# Fitting a minibinder to an Rrf2 family regulator

How does a small protein grip a surface where charged side chains, exposed backbone and greasy patches lie side by side? Covering the greasy patches is favorable, but each polar group pulled out of water needs a new partner. This site on an Rrf2 family transcriptional regulator from an Acidobacteriota bacterium poses that problem to a 65-residue, two-helix minibinder.

Target sequence: MKITAKVEYAVLAIFELALSPEDRQVQAREIAERQRIPLRFLEQILIQLKKGGLVKSVRGASGGYLLARGPAMIRLKDVMEAVEGELTLVDRTVAPGSIVSTVFSEIESELLDRLQSVTIQDLVVRKLRDDGIASYQI

Starting binder: MKETRTELARRIYEQRMEKSLKRAERLRKVGGISEEEVEENLAANYESASRFLEEEIAAEEEEQQ

Structure prediction before any mutation:
Amino acid sequence: MKITAKVEYAVLAIFELALSPEDRQVQAREIAERQRIPLRFLEQILIQLKKGGLVKSVRGASGGYLLARGPAMIRLKDVMEAVEGELTLVDRTVAPGSIVSTVFSEIESELLDRLQSVTIQDLVVRKLRDDGIASYQI
Amino acid sequence: MKETRTELARRIYEQRMEKSLKRAERLRKVGGISEEEVEENLAANYESASRFLEEEIAAEEEEQQ
């Protein structure tokens, strides 16, 4: 299991959609410009996010993307799985059932639980608090 | 000008409810999602938003003790 650039860009894309108005879709180019994601790479990521049920696409000249469900219903684990597939740390074909394998499996479970516990809405709330603090202090 | 923790939480709650309704309306127009799925999403957002608000109110009360 690794936090790749693809995973980071996928989370940034979902996060940008979460910050955007919900009464319109957002174009991939706009997401790419705001989050500094290579456009071609982002387009591939958005296809995966759509297949994972996290975004919907709208066709046409005014087309784009919107979240398929609220940010509080999208967990970091959901986003990682959509772009990386099954998240595993332990190669279960090596010494299955050993004490070492068991300990690593427990660590993996704890990590997955933590990724399940963080939602995109948690990131939004954190940003709103950070922006308020920065604006107040300036 | 300082917004309390509870005042911020109430404003976030109201924004979440408004955004949730707008998203539901937009998804119905785009299609590809059932009305049951839309209603489940709305209910889940309400439960999550309500829990968030309750937790923030409780946290502010604890901070003031």
């Amino acid at each position: 299991m690794k936090i790749t650039a693809k995973v980071e860009y996928a989370v940034l894309a979902i996060f940008e959609l979460a910050l955007s108005p919900e009464d319109r879709q957002v174009q991939a180019r706009e997401i790419a410009e705001r989050q500094r994601i290579p456009l071609r790479f982002l387009e591939q990521i958005l296809i995966q996010l759509k297949k994972g049920g996290l975004v919907k696409s709208v066709r046409g000249a005014s087309g784009g993307y919107l979240l398929a469900r609220g940010p509080a219903m999208i967990r970091l684990k959901d986003v990682m799985e959509a772009v990386e597939g099954e998240l595993t740390l332990v190669d279960r074909t090596v010494a299955p059932g050993s004490i070492v394998s068991t300990v690593f499996s427990e660590i993996e479970s704890e990590l997955l639980d933590r990724l399940q516990s963080v939602t995109i809405q948690d990131l939004v709330v954190r940003k709103l608090r950070d922006d308020g603090i920065a604006s107040y202090q300036i | 000008m300082k917004e309390t923790r509870t005042e911020l939480a109430r404003r976030i709650y109201e924004q979440r409810m408004e955004k949730s309704l707008k998203r539901a309306e937009r998804l119905r127009k785009v299609g590809g999602i059932s009305e049951e799925e839309v209603e489940e999403n709305l209910a889940a957002n309400y439960e999550s938003a309500s829990r968030f608000l309750e937790e923030e109110i409780a946290a502010e009360e604890e901070e003031q003790q």

Every structure and every effect on binding here is a computational judgment, not a measurement. Each mutant is made from the running best, initially the starting binder, and compared with it.

## The charged contacts

Binder E56, on helix 2, forms a salt bridge with target R129. Is binding lost with E to W at position 56?

Prediction: Yes, binding declines sharply, and no reliable complex emerges. Tryptophan cannot pair with a positive charge as glutamate does, which probably explains the loss.

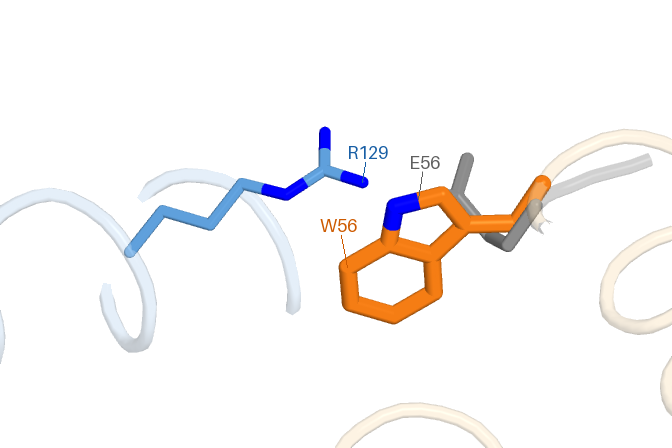
E to W at position 56, overlaid on the earlier pose, with the old side chain gray, the new one orange and target R129 blue. In every panel, a dashed line is a polar contact in that particular model; the text follows the consensus of the predictions, so the two can differ.

Binder R16 rests against target Q121, and binder A44 against target M73. Binder R23 pairs with target E22 and lies along R69 and G70. Would R to S at position 16, R to N at 23 and A to V at 44 make binding worse or better?

Prediction: Much worse, with no dependable placement on the target. Removing the salt bridge is a plausible cause, but three simultaneous swaps obscure the blame.

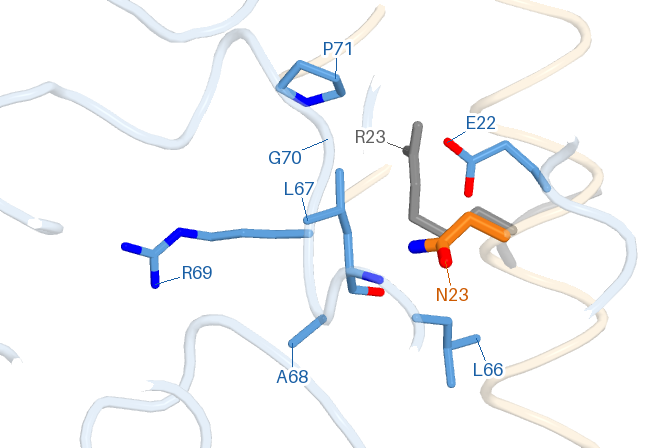
R to N at position 23, overlaid on the earlier pose near target E22, R69 and G70.

Near R23, binder R26 hydrogen-bonds to target Q25 and leans on L66, while binder A44 still meets target M73. With R to E at position 23, R to K at 26 and A to L at 44, would you call the binder stronger or weaker?

Prediction: Far weaker, and its position is uncertain. The new glutamate may repel target E22, though the other swaps could contribute.

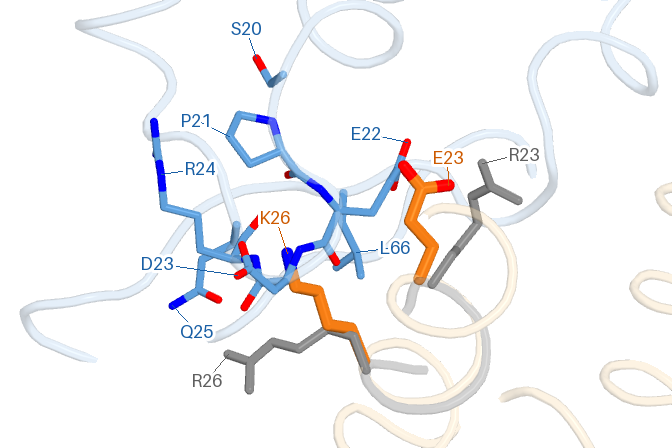
R to E at position 23 and R to K at 26, overlaid on the earlier pose near target E22, Q25 and L66.

Is binding lost with R to T at position 23 alone, replacing the arginine that spans target E22, R69 and G70?

Prediction: Yes, binding falls steeply, leaving no convincing arrangement. This single swap suggests that the position needs arginine's reach, its positive charge or both.

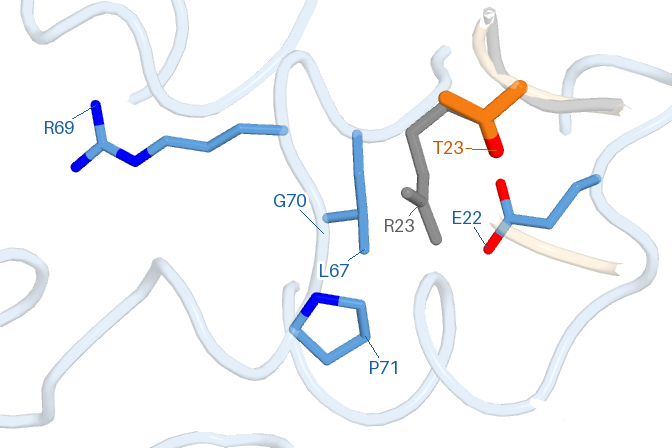
R to T at position 23, overlaid on the earlier pose near target E22, R69 and G70.

## Around the target's strands and loops

Binder K19 hydrogen-bonds to the target's A18 backbone and touches E22. Binder L27 sits against target K56, L66 and A68, and binder N45 grazes target M73. Would K to E at position 19, L to I at 27 and N to E at 45 make binding worse or better?

Prediction: Worse. Binder E19 loses the hydrogen bond, I27 keeps only target A68, and E45 stays marginal. Hydrogen bonds to target K56 and G70 also disappear, so the cost may be spread widely.

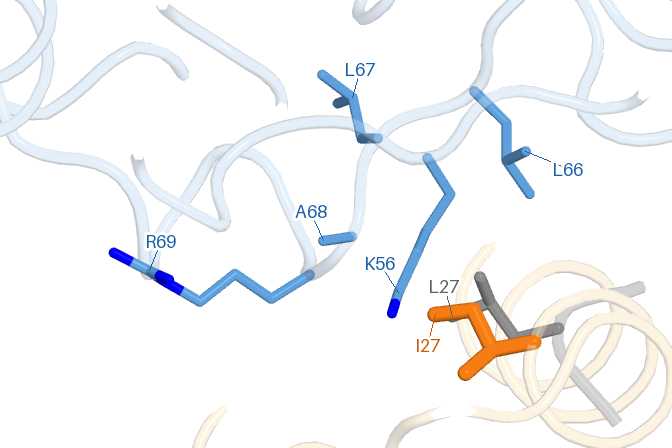
L to I at position 27, with target K56, L66 and A68.

Binder R23 bridges to target E22, binder I33 skims target K56 and A68, and binder F52 covers target V125. Would R to Y at position 23, I to L at 33 and F to Y at 52 give a stronger or weaker binder?

Prediction: Much weaker, without a trustworthy docking. That fits the other losses of R23, although the tyrosine there is not tested alone.

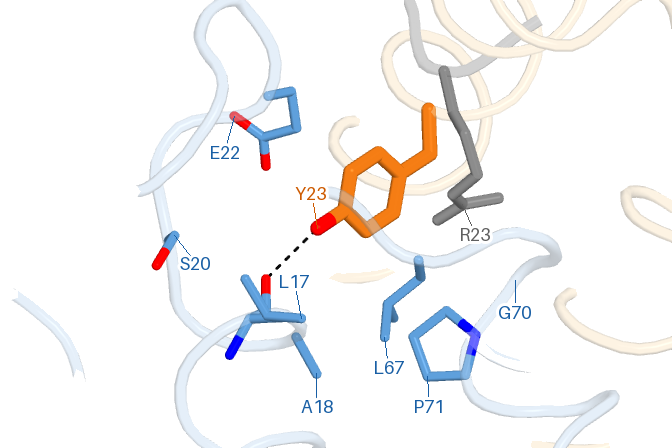
R to Y at position 23, with target E22, G70 and P71.

The running best is still the starting binder, whose L27 contacts target K56, L66 and A68. Is binding lost with L to F at position 27?

Prediction: No, it rises greatly. F27 lies against target A68 and R69, and the binder shifts. Binder L8 now reaches target R129 and G132, and binder I12 reaches target V125, while binder R16, K19 and R23 each give up a contact. The broad ring may suit this loop and reseat helix 1. This mutant becomes the running best.

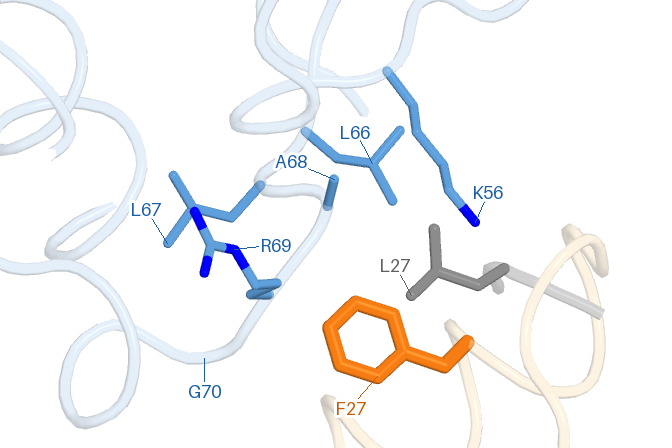
L to F at position 27, with target L66, A68 and R69.

## Helix 2 and its neighbors

In the shifted complex, binder N45 hydrogen-bonds to target Q121. Would N to M at position 45 make binding worse or better?

Prediction: Far worse. Methionine touches target A72 and Q121 but makes no hydrogen bond there. A small, neutral polar side chain seems to fit better than a longer greasy one.

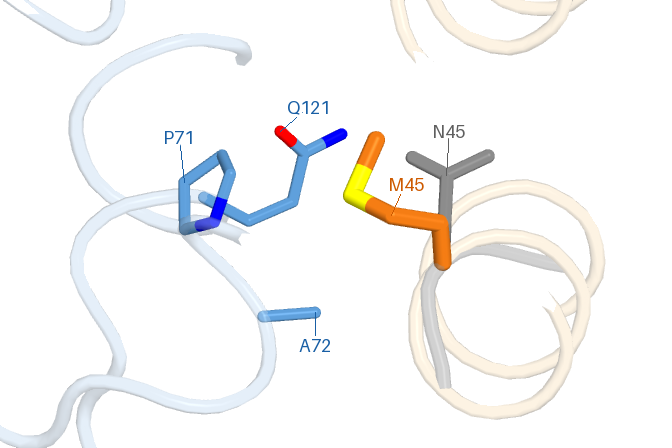
N to M at position 45, with target A72 and Q121.

Binder Q15 brushes target L128, while binder A44 and N45 meet target M73 and Q121, respectively. With Q to L at position 15, A to R at 44 and N to D at 45, is the binder stronger or weaker?

Prediction: Weaker. Binder L15 finds target I133, Y136 and I138, and binder R44 keeps target M73, but D45 loses the hydrogen bond and the binder moves. The new hydrophobic contacts apparently cannot offset the other changes.

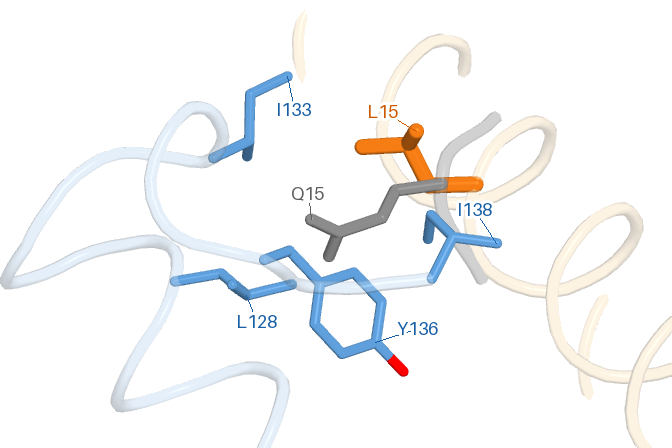
Q to L at position 15, with target L128, I133, Y136 and I138.

Binder R26 now pairs with target E22 and hydrogen-bonds to that loop's backbone. Binder F27 covers target A68 and R69, and binder E40 grazes target M73. Is binding lost with R to L at position 26, F to M at 27 and E to R at 40?

Prediction: Yes, heavily, and no clear binding mode remains. The binder loses both a polar network and an aromatic ring, and any of the swaps could be responsible.

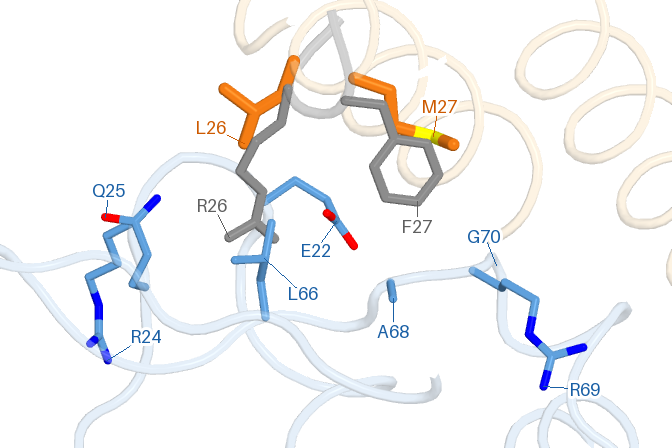
R to L at position 26 and F to M at 27, overlaid on the earlier pose near target E22, R24, A68 and R69.

Given binder E40's faint contact with target M73, would E to K at position 40 alone make binding worse or better?

Prediction: Much worse. Lysine makes the same faint contact, yet binder L8 and I12 lose target G132 and V125, respectively. The local contacts do not explain this, though the reversed charge may matter.

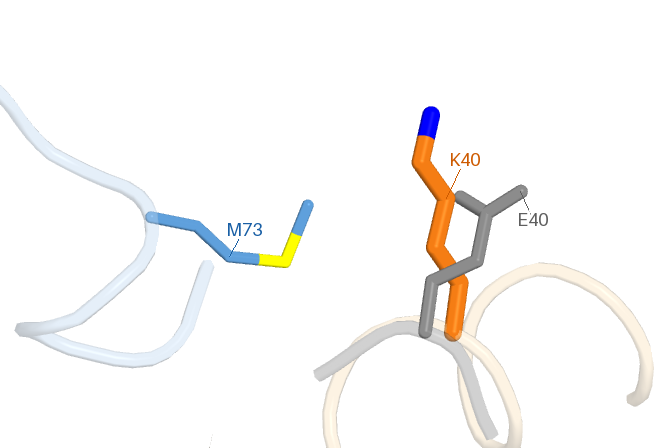
E to K at position 40, with target M73.

If that glutamate beside target M73 is trimmed instead, by E to A at position 40, is the binder stronger or weaker?

Prediction: Neither; it is comparable, and the running best keeps E40. Alanine also only skims target M73. The position seems to need no negative charge, even though it tolerates a positive one poorly.

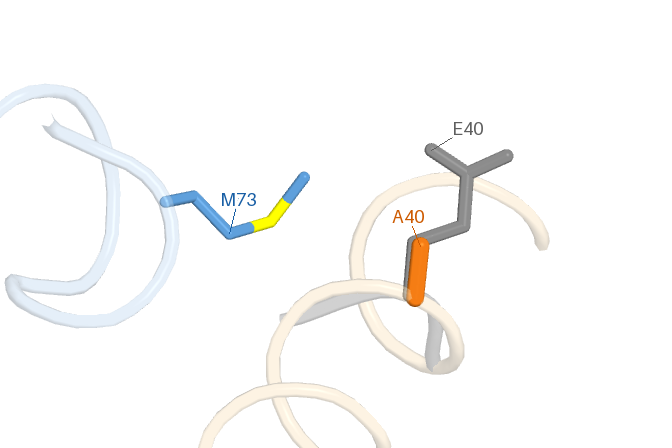
E to A at position 40, with target M73.

## Along the target's helix and the interface edges

Binder R16 hydrogen-bonds to target Q121 and lies across V124 and V125. Binder F27 meets target A68 and R69, and binder E40 borders target M73. Is binding lost with R to Y at position 16, F to Y at 27 and E to R at 40?

Prediction: Yes, by a wide margin. Binder Y27 adds hydrogen bonds to the target backbone at L67, R69 and G70, while binder Y16 holds target Q121 but loses both valines. That lost packing, or the positive charge at 40, may outweigh the added bonds.

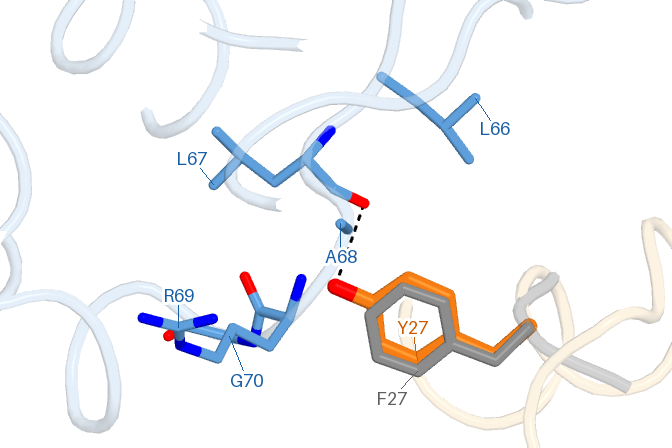
F to Y at position 27, with target L67, A68, R69 and G70.

Binder I12 nestles among target V125, L128 and R129, binder R16 engages target Q121, and binder V30 brushes target K56 and L66. Would I to V at position 12, R to Y at 16 and V to I at 30 make binding worse or better?

Prediction: Far worse, with no credible fit. Shortening I12 could loosen hydrophobic packing, but its share cannot be separated from the others.

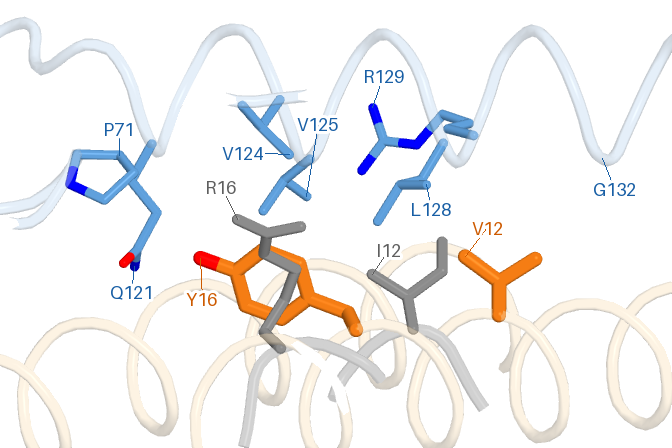
R to Y at position 16 and I to V at 12, with target Q121, V125 and L128.

Binder R16 and N45 both hydrogen-bond to target Q121. Binder K19 pairs with target E22 and bonds to the target backbone at L19 and S20. Would R to Q at position 16, K to R at 19 and N to D at 45 give a stronger or weaker binder?

Prediction: Much weaker. Binder Q16 keeps its hydrogen bond, but R19 and D45 hardly reach the target. Arginine preserves lysine's charge, yet its broader tip may not fit the same backbone site.

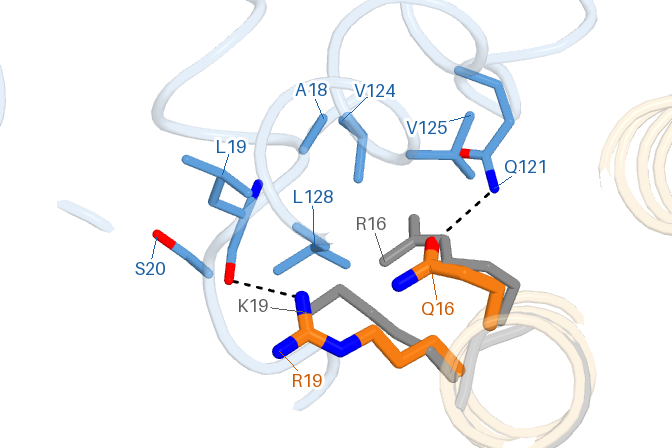
K to R at position 19 and R to Q at 16, with target L19, S20 and Q121.

Binder K2 makes only glancing contact with target Y136. Is binding lost with K to L at position 2?

Prediction: Yes, severely, and the binder cannot be placed reliably. So slight a contact does not explain the result.

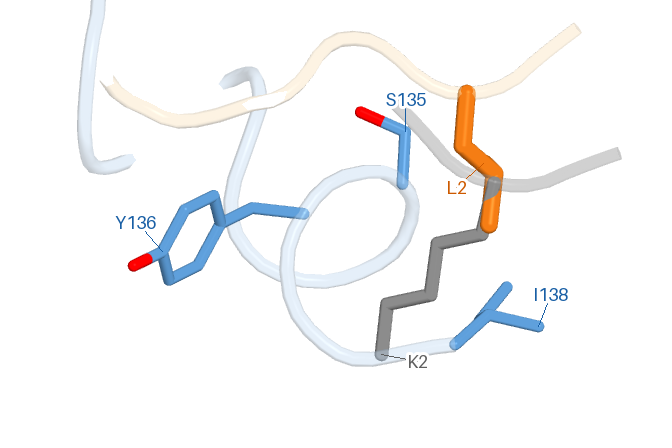
K to L at position 2, with target S135, Y136 and I138.

Binder F27 lays its ring against target A68 and R69. Would F to Q at position 27 make binding worse or better?

Prediction: Much worse, with no well-defined complex. A flexible polar amide probably cannot replace the ring's flat, nonpolar surface.

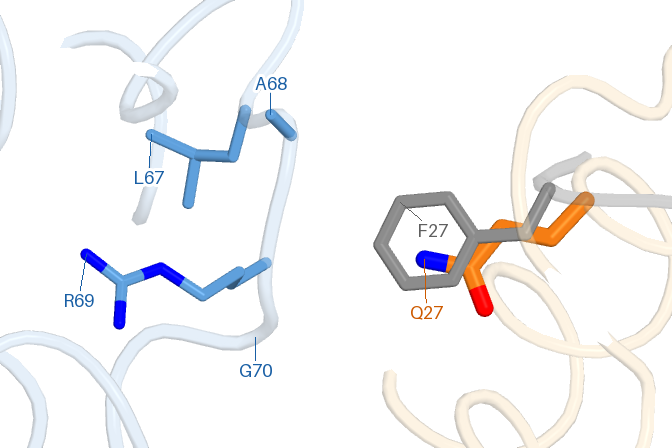
F to Q at position 27, overlaid on the earlier pose near target A68 and R69.

Binder N45 still hydrogen-bonds to target Q121. With N to Y at position 45, would you call the binder stronger or weaker?

Prediction: Far weaker. Tyrosine presses against target Q121 without the bond, and the binder's first residues rearrange around target Y136. As with methionine, extra bulk seems unwelcome.

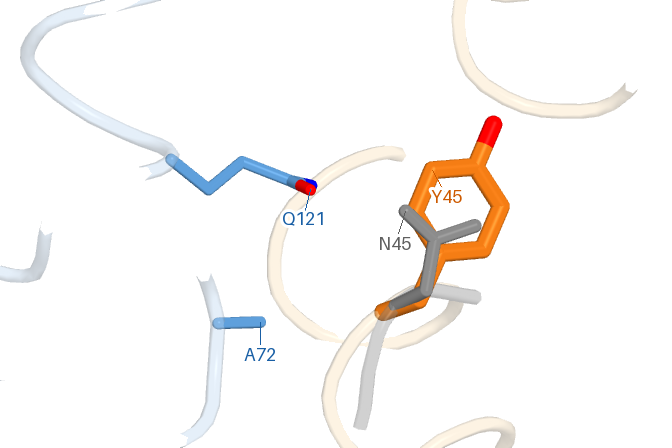
N to Y at position 45, with target A72 and Q121.

Binder R16 contacts target Q121, V124 and V125, the backbone of binder G31 hydrogen-bonds to target K56, and binder E54 has no lasting target contact. Is binding lost with R to Q at position 16, G to L at 31 and E to R at 54?

Prediction: No, it is gained, and all three swaps join the running best. Binder Q16 keeps the bond to target Q121, although binder N45 loses its own. Binder L31 settles against target K56 and L66, and binder F27 adds target G70. Leucine's added surface is a plausible help, but no swap is isolated.

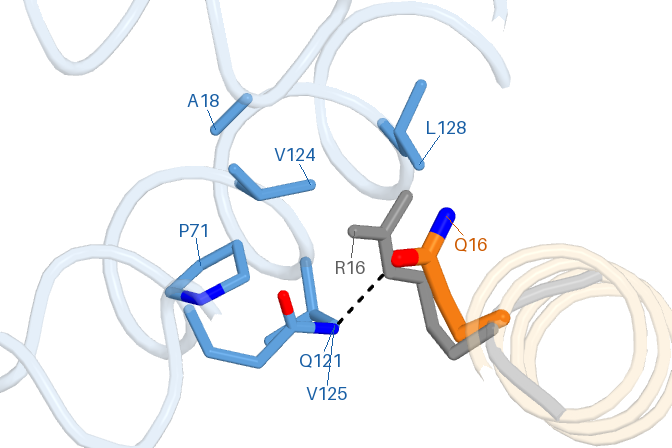
R to Q at position 16, with target Q121, V124 and V125.

## The whole interface

The overall best carries L to F at position 27, R to Q at 16, G to L at 31 and E to R at 54. Its interface is modelled with confidence, and it is predicted to bind far better than the start.

Final binder: MKETRTELARRIYEQQMEKSLKRAERFRKVLGISEEEVEENLAANYESASRFLREEIAAEEEEQQ

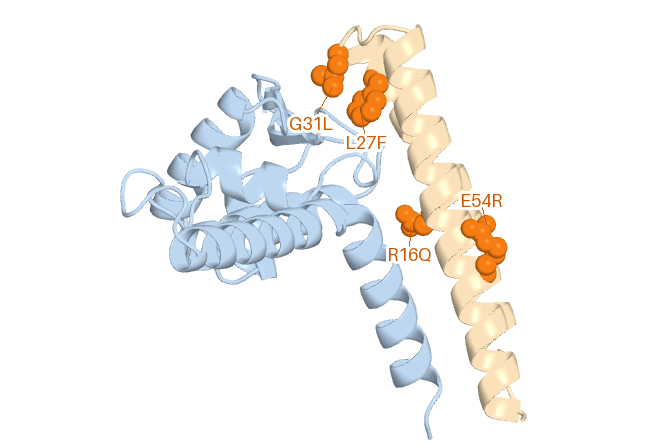
The final complex, with the target pale blue, the binder pale orange and side chains that differ from the start as orange spheres.

The predictions favor a nonpolar aromatic ring at binder position 27, against the target loop from A68 to G70. They also favor matched charges, with binder K19, R23 and R26 around target E22, and binder E56 opposite target R129. Single swaps support F27, R23 and E56 most directly.

The favored design also sets hydrophobic binder L8, I12 and F52 along the target helix around V125 and R129, and binder L31 against target K56 and L66. Binder position 16 offers target Q121 a hydrogen bond, and glutamine can serve.

On the binder, the predictions argue against a positive charge at 40, bulky or acidic replacements for N45 (the acids are tested only in combination) and, for unclear reasons, leucine at 2. They favor adding packing while preserving the charge pairs, since new contacts alone do not ensure better predicted binding.